Substitutions in an antibody Fv directed at D,D-heptose 1,7-bisphosphate phosphatase

The target was D,D-heptose 1,7-bisphosphate phosphatase from Bacteroidota.

Target sequence: MRPVLFIDRDGVVLQEPPTDFQIDSISKTSFVKGSISALAQIASSFDYYKVMVTNQDGLGTDSYPEETFFPFHNLMLRTLEGEGFVFDEMIIDRTFASENQPTRKPGTALLQHFFNTAQFDLTRSFVIGDRWSDIQLAKNLGCKAI

Starting Fv, numbered sequentially along each chain: VH: DVQLQESGPGLVKPSQSLSLTCSVTGYSINRYDTWNWIRQFPGNKLEWMGYIYGPTSEIYNPSLKNRVSITRDTSKNQFFLKLNSVTAEDTARYYCTRHDYNSRYWGQGTLVTVSA VL: DIVMTQSQKFMSTSVGDRVSITCKASQNIKGFLAWYQQKPGQSPKLLIYSASNRYTGVPDRFTGSGSGTDFTLTINNMKSEDLADYFCQQGLSAPRTFGAGTKLELK

Folding the sequences together gives this model.
């Protein structure tokens, strides 16, 4: 049984992007100070199952084209991998907040397999996030918040 | 050095399911790209069927009306297409592809004929 | 769905010519357009991504231009190995739709 580390992307790994960066977001995005080294140390020091959980409103629509998302997102992942951090899973909700879907944080519809106590120990698990939805997600999962 | 190869039955009967395998060498499918199925009909029309990204992020062409699913087996470095309830209109050459921002890797394609 | 229209199904050309293939989107797709070349018996190969960027190894005689709804693939100094089908594809939104293709033929 492994503890799980649920990690938000925006505001935790990457600084939140400007509101109008859609076409050139990769050139304007930066890591949160210390995030690369902190994640690398977590990966080298602990045996967490590492999961990204992120809300990406409208991904795949004309408001957030996949061709602006993937280069930026994949550069982040390759950078972290180069420092020894690899996400074991990436859970991306694409719905708009106005749709009120249970797939969006703090909902757990995309996270149901983590309730399998034969594989995961949520009592030793954490949600790392900077928003109320991350704190509520931790409560809904039965784990701690950072 | 990345290679993608489609395999599966070349002939499928109407109303049955079409199942294809994409075997990938030289690159792990557990990495950071979209892994797609695209088909090409007689007359050369291309149709994107969907992709899988990471373990749980799948997007499908709505024209396929929930008949399609894409899955993967990272231990074998393979990903799969299942298309249910096929008709003669599903006769096509089926390609598996890897898409990155500035790169596209295609298999050779495999012809699937739907016929009684 | 975004409809991609390649109005010329066939184009007759000669070696050495400058050839322009057009693609029109049914709505503004910004610069999210790719061009593919497909020779007989082969899978499609990427030529141009993001409307104007040549993929690695693509000769500089291939250029892509346009934005919004109107896009053009230009082949300067056409060569016999350039005889193929050419497809555009939009990458703005799913489903990622293709044009019907343009076949280059010798006069």
């Amino acid at each position: 049984m492994r503890p799980v580390l649920f990690i938000d992307r925006d505001g935790v790994v990457l600084q939140e992007p400007p509101t109008d960066f859609q076409i050139d977001s990769i050139s304007k995005t930066s890591f949160v100070k210390g995030s690369i080294s902190a994640l690398a140390q977590i990966a080298s020091s602990f045996d967490y199952y590492k999961v990204m959980v992120t809300n990406q409103d409208g991904l795949g629509t004309d408001s957030y084209p996949e061709e602006t998302f993937f280069p930026f997102h994949n550069l982040m992942l390759r950078t972290l991998e180069g420092e020894g951090f690899v996400f074991d899973e990436m859970i991306i909700d694409r719905t708009f907040a106005s749709e009120n879907q249970p797939t969006r944080k703090p909902g757990t519809a995309l996270l149901q397999h983590f309730f399998n106590t034969a594989q995961f120990d949520l009592t030793r698990s954490f949600v790392i996030g900077d928003r109320w939805s991350d704190i509520q997600l931790a409560k809904n999962l039965g784990c701690k918040a950072i | 050095d990345v290679q993608l190869q489609e395999s599966g039955p070349g002939l499928v009967k109407p109303s049955q399911s079409l199942s294809l395998t994409c075997s990938v060498t030289g690159y792990s499918i557990n990495r950071y790209d979209t892994w797609n199925w695209i088909r090409q009909f007689p007359g050369n029309k291309l149709e994107w069927m969907g992709y899988i990204y990471g373990p749980t992020s799948e997007i499908y062409n709505p024209s396929l009306k929930n008949r399609v699913s894409i899955t993967r087996d990272t231990s074998k470095n393979q990903f799969f297409l299942k298309l249910n309830s096929v008709t003669a209109e599903d006769t096509a050459r089926y390609y598996c592809t890897r898409h990155d921002y500035n790169s596209r890797y295609w298999g050779q394609g495999t012809l699937v004929t739907v016929s009684a | 769905d975004i409809v991609m229209t390649q109005s010329q199904k066939f184009m007759s050309t000669s070696v050495g010519d400058r050839v322009s293939i057009t693609c029109k989107a049914s709505q503004n797709i910004k610069g999210f357009l790719a061009w593919y070349q497909q020779k007989p018996g082969q899978s499609p190969k990427l030529l141009i991504y993001s409307a104007s960027n040549r993929y690695t190894g693509v000769p500089d005689r291939f250029t892509g231009s346009g934005s919004g709804t109107d896009f053009t693939l230009t082949i300067n100094n056409m060569k016999s190995e350039d005889l193929a089908d050419y497809f555009c594809q939009q990458g703005l939104s799913a489903p990622r739709t293709f044009g019907a293709g343009t076949k280059l033929e010798l006069k």

All structures and binding effects described here were computed, and none was measured.

The VH p.Arg31Tyr design was a weaker predicted binder than the starting Fv, which served as the reference. The substitution exchanged a flexible, positive side chain in CDR-H1 for a neutral ring. Neither Fv could be placed reliably on the target, so no contact explained the loss.

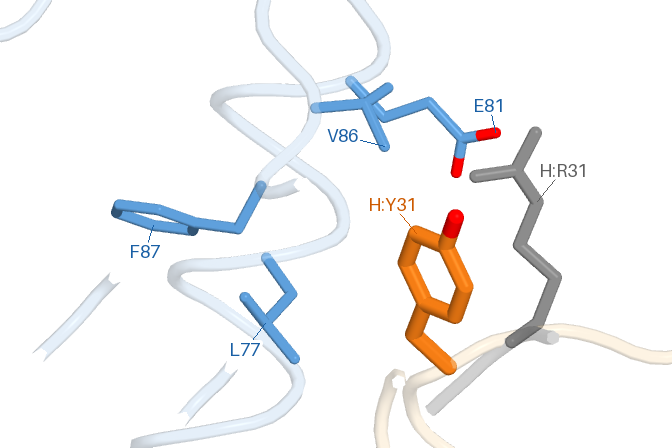
VH p.Arg31Tyr near target Leu77, Glu81, Val86 and Phe87, with the old side chain in gray, the new one in orange and target residues in blue. In every panel, a dashed line is a polar contact in that particular model; the text follows the consensus of the predictions, so the two can differ.

In the modelled complex, VL p.Leu92Val bound about as favorably as the reference. Valine shortened this CDR-L3 side chain while keeping it hydrophobic. The binding position remained uncertain, and leucine was kept.

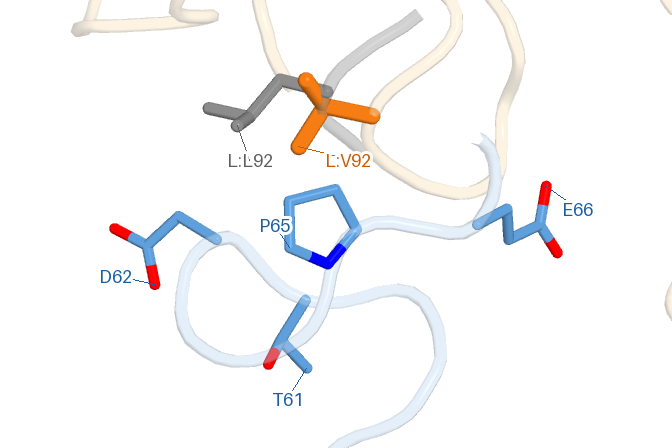
VL p.Leu92Val near target Thr61, Asp62, Pro65 and Glu66.

With VL p.Leu92Arg, predicted engagement of the target waned. Since valine had been tolerated, the position may have preferred a nonpolar side chain to a long, charged one, although there were no dependable contacts to confirm this.

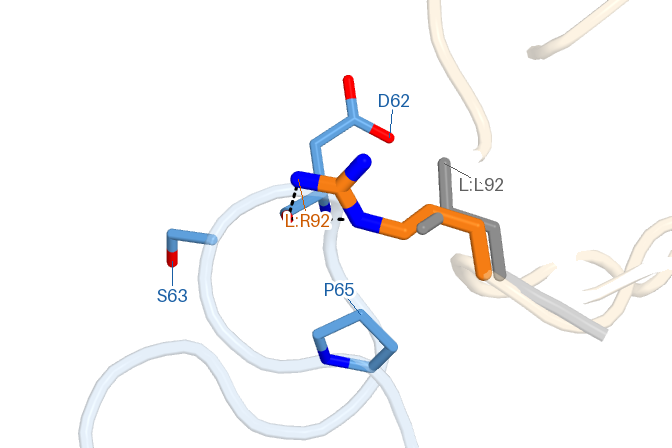
VL p.Leu92Arg near target Asp62, Ser63 and Pro65.

Together, VH p.Thr34Tyr and p.Asp100Tyr appeared to impair predicted binding. They put large rings into CDR-H1 and CDR-H3 and removed a negative charge. The model offered no settled orientation, and neither substitution could be blamed individually.

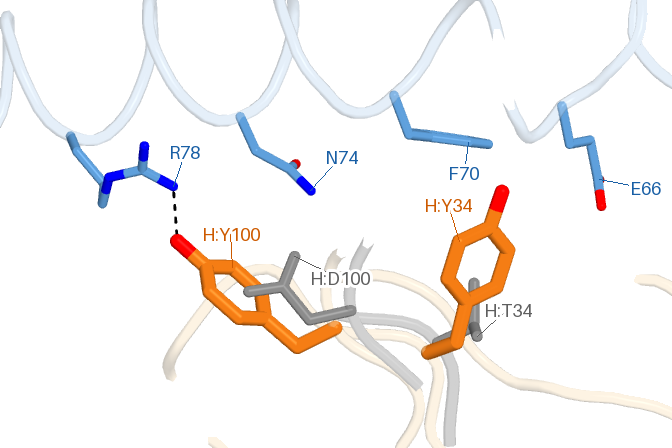
VH p.Thr34Tyr and p.Asp100Tyr near target Glu66, Phe70, Asn74 and Arg78.

Combining VH p.Tyr51Gly with VL p.Leu33Phe gave a design expected to bind more weakly than the reference. One substitution removed a whole side chain from CDR-H2, and the other enlarged one in CDR-L1. The complex was too uncertain to show which mattered.

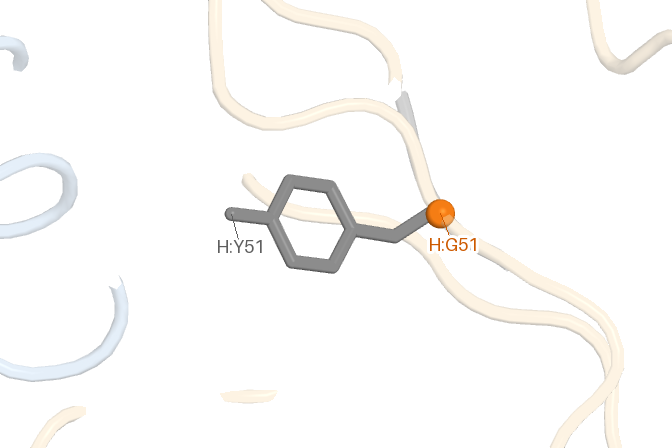
VH p.Tyr51Gly, with the old binder laid onto the new pose and no target residue close enough to be drawn.

Under VH p.Tyr101Phe, predicted affinity held roughly steady. This CDR-H3 substitution kept the ring and removed only its hydroxyl, which therefore seemed dispensable in an Fv that still lacked a defined binding position. It was not carried forward.

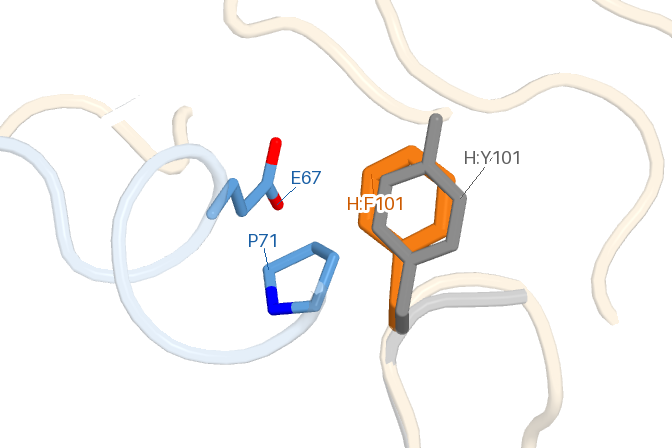
VH p.Tyr101Phe near target Glu67 and Pro71.

Set against the reference, VH p.Tyr51Met was a weaker binder in the prediction. Methionine preserved hydrophobic character but gave up the flat ring and the hydroxyl. Either might have mattered, though the unresolved interface could not show how.

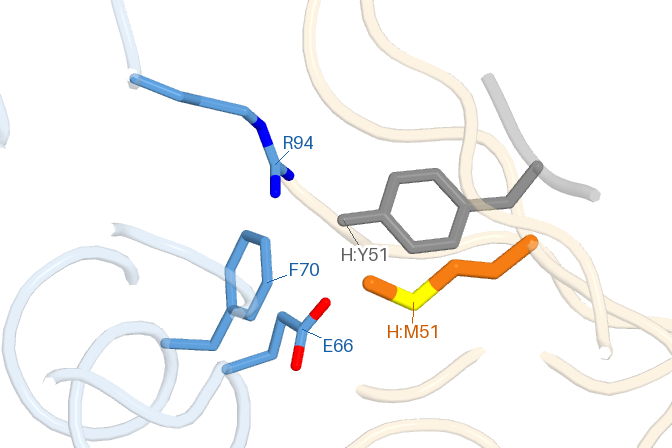
VH p.Tyr51Met near target Glu66, Phe70 and Arg94.

The design carrying VH p.Arg31Tyr and VL p.Ser93Asn was computed to bind less favorably than the reference. The VH substitution had already been unfavorable alone. With no trustworthy contacts, the effect of the larger amide side chain in CDR-L3 remained unknown.

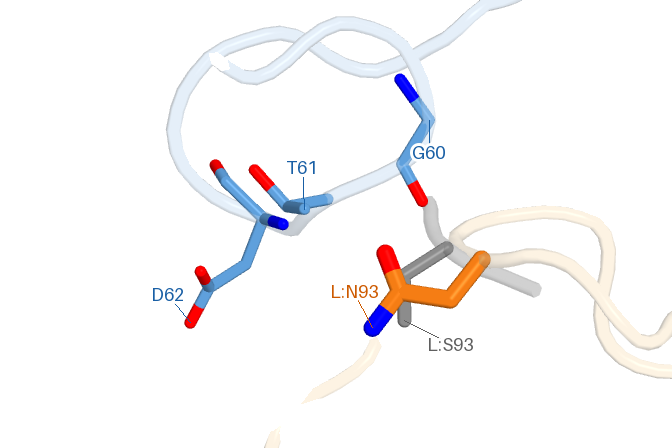
VL p.Ser93Asn near target Gly60, Thr61 and Asp62.

Modelled engagement declined with VH p.Tyr51Lys and p.Ile59Tyr. These CDR-H2 substitutions replaced a ring with a charged chain and a branched hydrocarbon with a ring. The result fitted a preference for VH Tyr51, but the paired changes and uncertain placement prevented a firm conclusion.

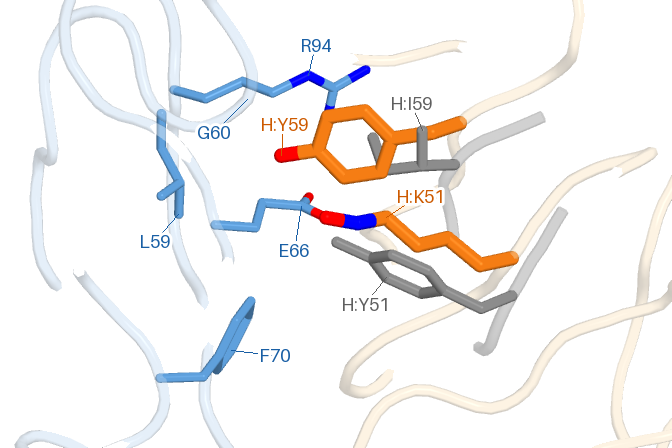
VH p.Tyr51Lys and p.Ile59Tyr near target Leu59, Gly60, Glu66, Phe70 and Arg94.

VH p.Pro55Ile appeared to have little effect on predicted binding. Isoleucine lifted proline's constraint on the CDR-H2 backbone while remaining nonpolar. No clear binding arrangement emerged, and proline was retained.

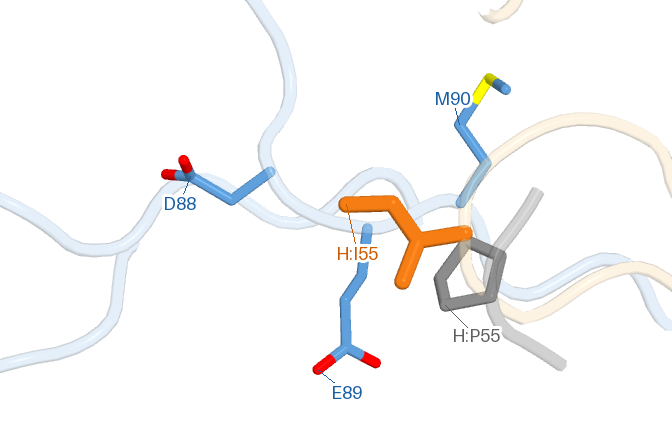
VH p.Pro55Ile near target Asp88, Glu89 and Met90.

The pairing of VH p.Tyr101Trp with VL p.Arg96Asn was predicted to bind more weakly than the reference, still the starting Fv. It enlarged a CDR-H3 ring and removed a positive charge from CDR-L3. The poorly defined complex explained neither contribution.

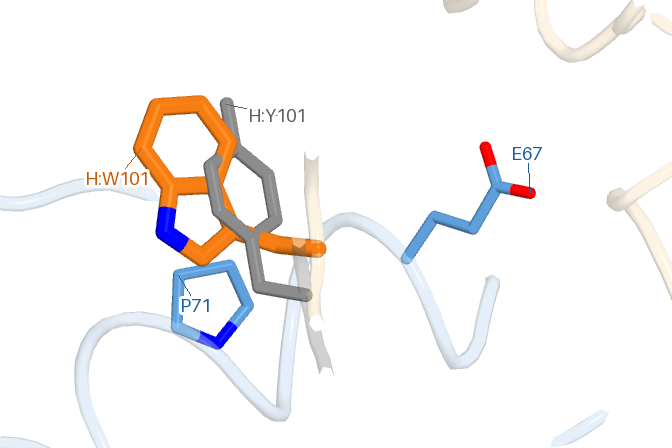
VH p.Tyr101Trp near target Glu67 and Pro71.

Under VL p.Ala94Leu, predicted affinity went up sharply, and the Fv now took a well-defined position on the target. The new CDR-L3 leucine packed against target Gly60, in a loop, and Glu66, in a helix, while its backbone formed a hydrogen bond with that of Gly60. Glycine leaves its backbone exposed, and glutamate has a nonpolar stem, so leucine plausibly covered a surface that alanine was too short to reach. This design became the reference.

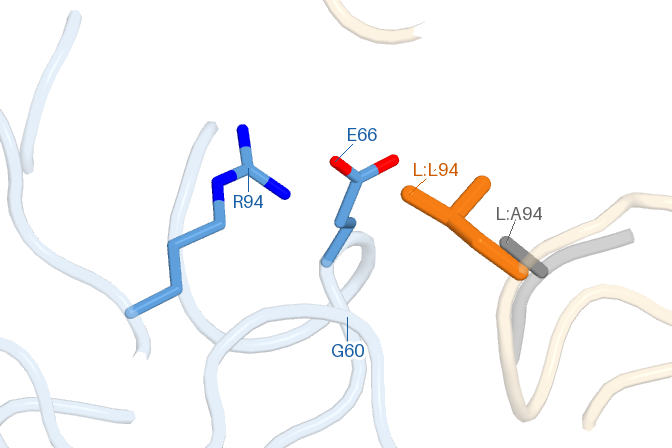
VL p.Ala94Leu near target Gly60, Glu66 and Arg94.

The design adding VH p.Gly54His and VL p.Arg96Tyr was a stronger predicted binder than that reference. VL Arg96 had formed a salt bridge with target Glu66, and tyrosine replaced it with a hydrogen bond to the same residue. In CDR-H2, Gly54 had only grazed target Met90, and histidine made no lasting contact, but nearby VH Thr56 gained a hydrogen bond to the Met90 backbone.

Histidine may have altered the loop's shape, or the less flexible tyrosine may have suited Glu66 better. Their effects were not separated, and both passed into the new reference.

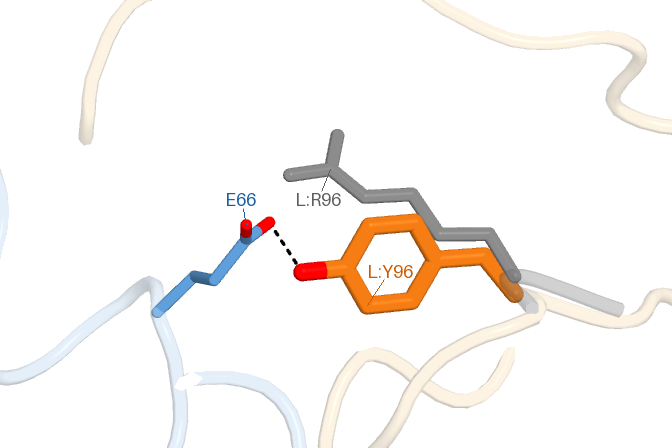
VL p.Arg96Tyr near target Glu66.

With VH p.Tyr32Asp and p.Tyr51Gln, the modelled Fv bound far less favorably than the reference and lost its defined position. In CDR-H1, Tyr32 had lain against target helix residues Asn74, Leu77 and Arg78, forming hydrogen bonds to Glu81 and, through its own backbone, to Asn74. VH Tyr51 had packed against target Glu66 and formed hydrogen bonds with both Glu66 and Arg94.

Each tyrosine thus combined a broad surface with polar contacts, which the smaller replacements probably could not reproduce. Aspartate might also have been repelled by target Glu81. The loss could not be apportioned, and both tyrosines were kept.

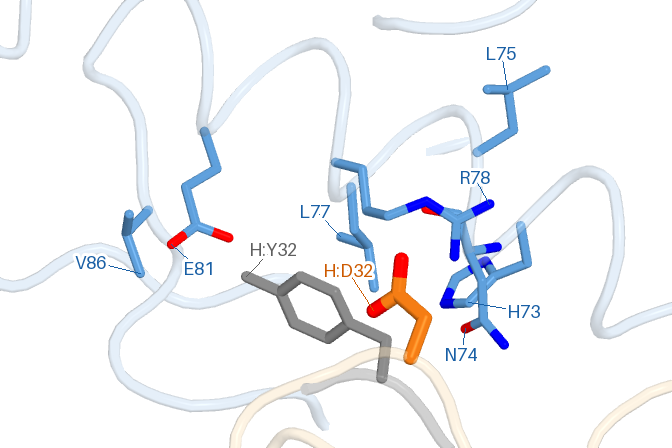
VH p.Tyr32Asp, with the variant laid onto the earlier design's pose, near target His73, Asn74, Leu77, Arg78 and Glu81.

On the reversion VL p.Leu94Ala, predicted engagement fell steeply. Alanine kept the backbone hydrogen bond with target Gly60 but lost the packing against Gly60 and Glu66. VL Tyr96 gained packing against Glu66, evidently without making up the difference. Because the hydrogen bond survived, the comparison pointed to the leucine side chain as the source of the benefit, and it stayed in the reference.

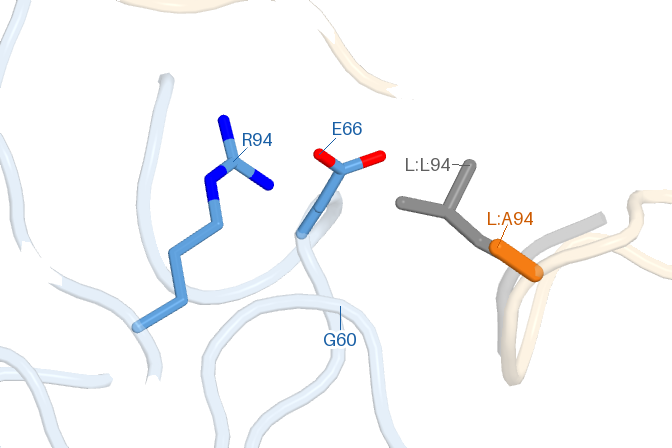
VL p.Leu94Ala near target Gly60, Glu66 and Arg94.

Together, VH p.Ser57Val and VL p.Leu92Ile appeared to improve predicted binding. In CDR-H2, Ser57 had made no persistent contact, whereas valine packed against Met90 on a target strand. VL Ile92 lay against target Asp62 and Pro65, as leucine had. The new hydrophobic contact offered a plausible explanation, but neither substitution was tested alone. Both were carried forward.

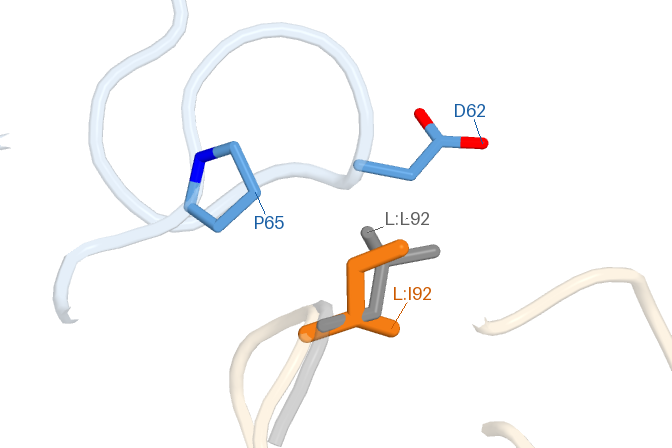
VL p.Leu92Ile near target Asp62 and Pro65.

This design was the best overall, with a confidently modelled interface and far better predicted binding than the starting Fv. It carried VH p.Gly54His and p.Ser57Val, and VL p.Leu92Ile, p.Ala94Leu and p.Arg96Tyr.

Final Fv: VH: DVQLQESGPGLVKPSQSLSLTCSVTGYSINRYDTWNWIRQFPGNKLEWMGYIYHPTVEIYNPSLKNRVSITRDTSKNQFFLKLNSVTAEDTARYYCTRHDYNSRYWGQGTLVTVSA VL: DIVMTQSQKFMSTSVGDRVSITCKASQNIKGFLAWYQQKPGQSPKLLIYSASNRYTGVPDRFTGSGSGTDFTLTINNMKSEDLADYFCQQGISLPYTFGAGTKLELK

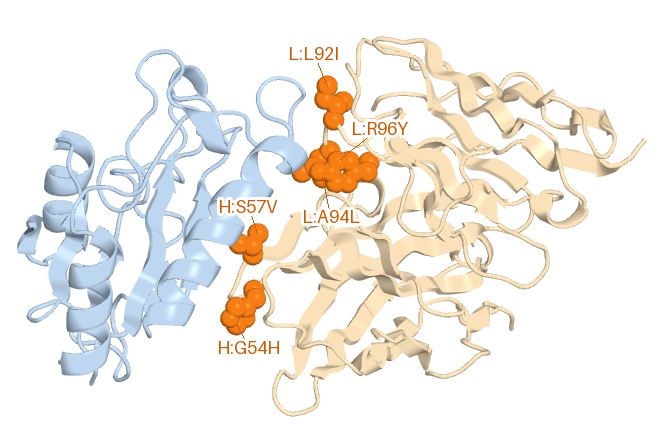
The final complex, with the target in pale blue, the Fv in pale orange and the side chains that differ from the start as orange spheres.

The predictions favored, most clearly, a hydrophobic side chain of leucine's size at VL 94, covering target Gly60 and Glu66. Around Glu66 they favored hydrogen-bonding tyrosines at VH 51 and VL 96, and the salt bridge from VL 96 was not required. Nearby, nonpolar VL Ile92 and VL Phe32 met target Pro65, while VH Arg104 paired with target Glu67, although the latter two binder positions were never varied.

Along the target helix, the favored design used aromatic rings: VH Tyr32 from Asn74 to Glu81, VH Tyr53 at Phe70, His73 and Asn74, and VH Tyr101 at Pro71. Around target Met90, it used nonpolar packing from VH Pro55 and Val57 and a hydrogen bond from VH Thr56 to the target backbone.

The predictions disfavored alanine at VL 94, arginine at VL 92, tyrosine at VH 31 and every design that replaced VH Tyr51, most severely the one that also replaced VH Tyr32. Of these, only the preference at VL 94 was isolated in a well-defined complex.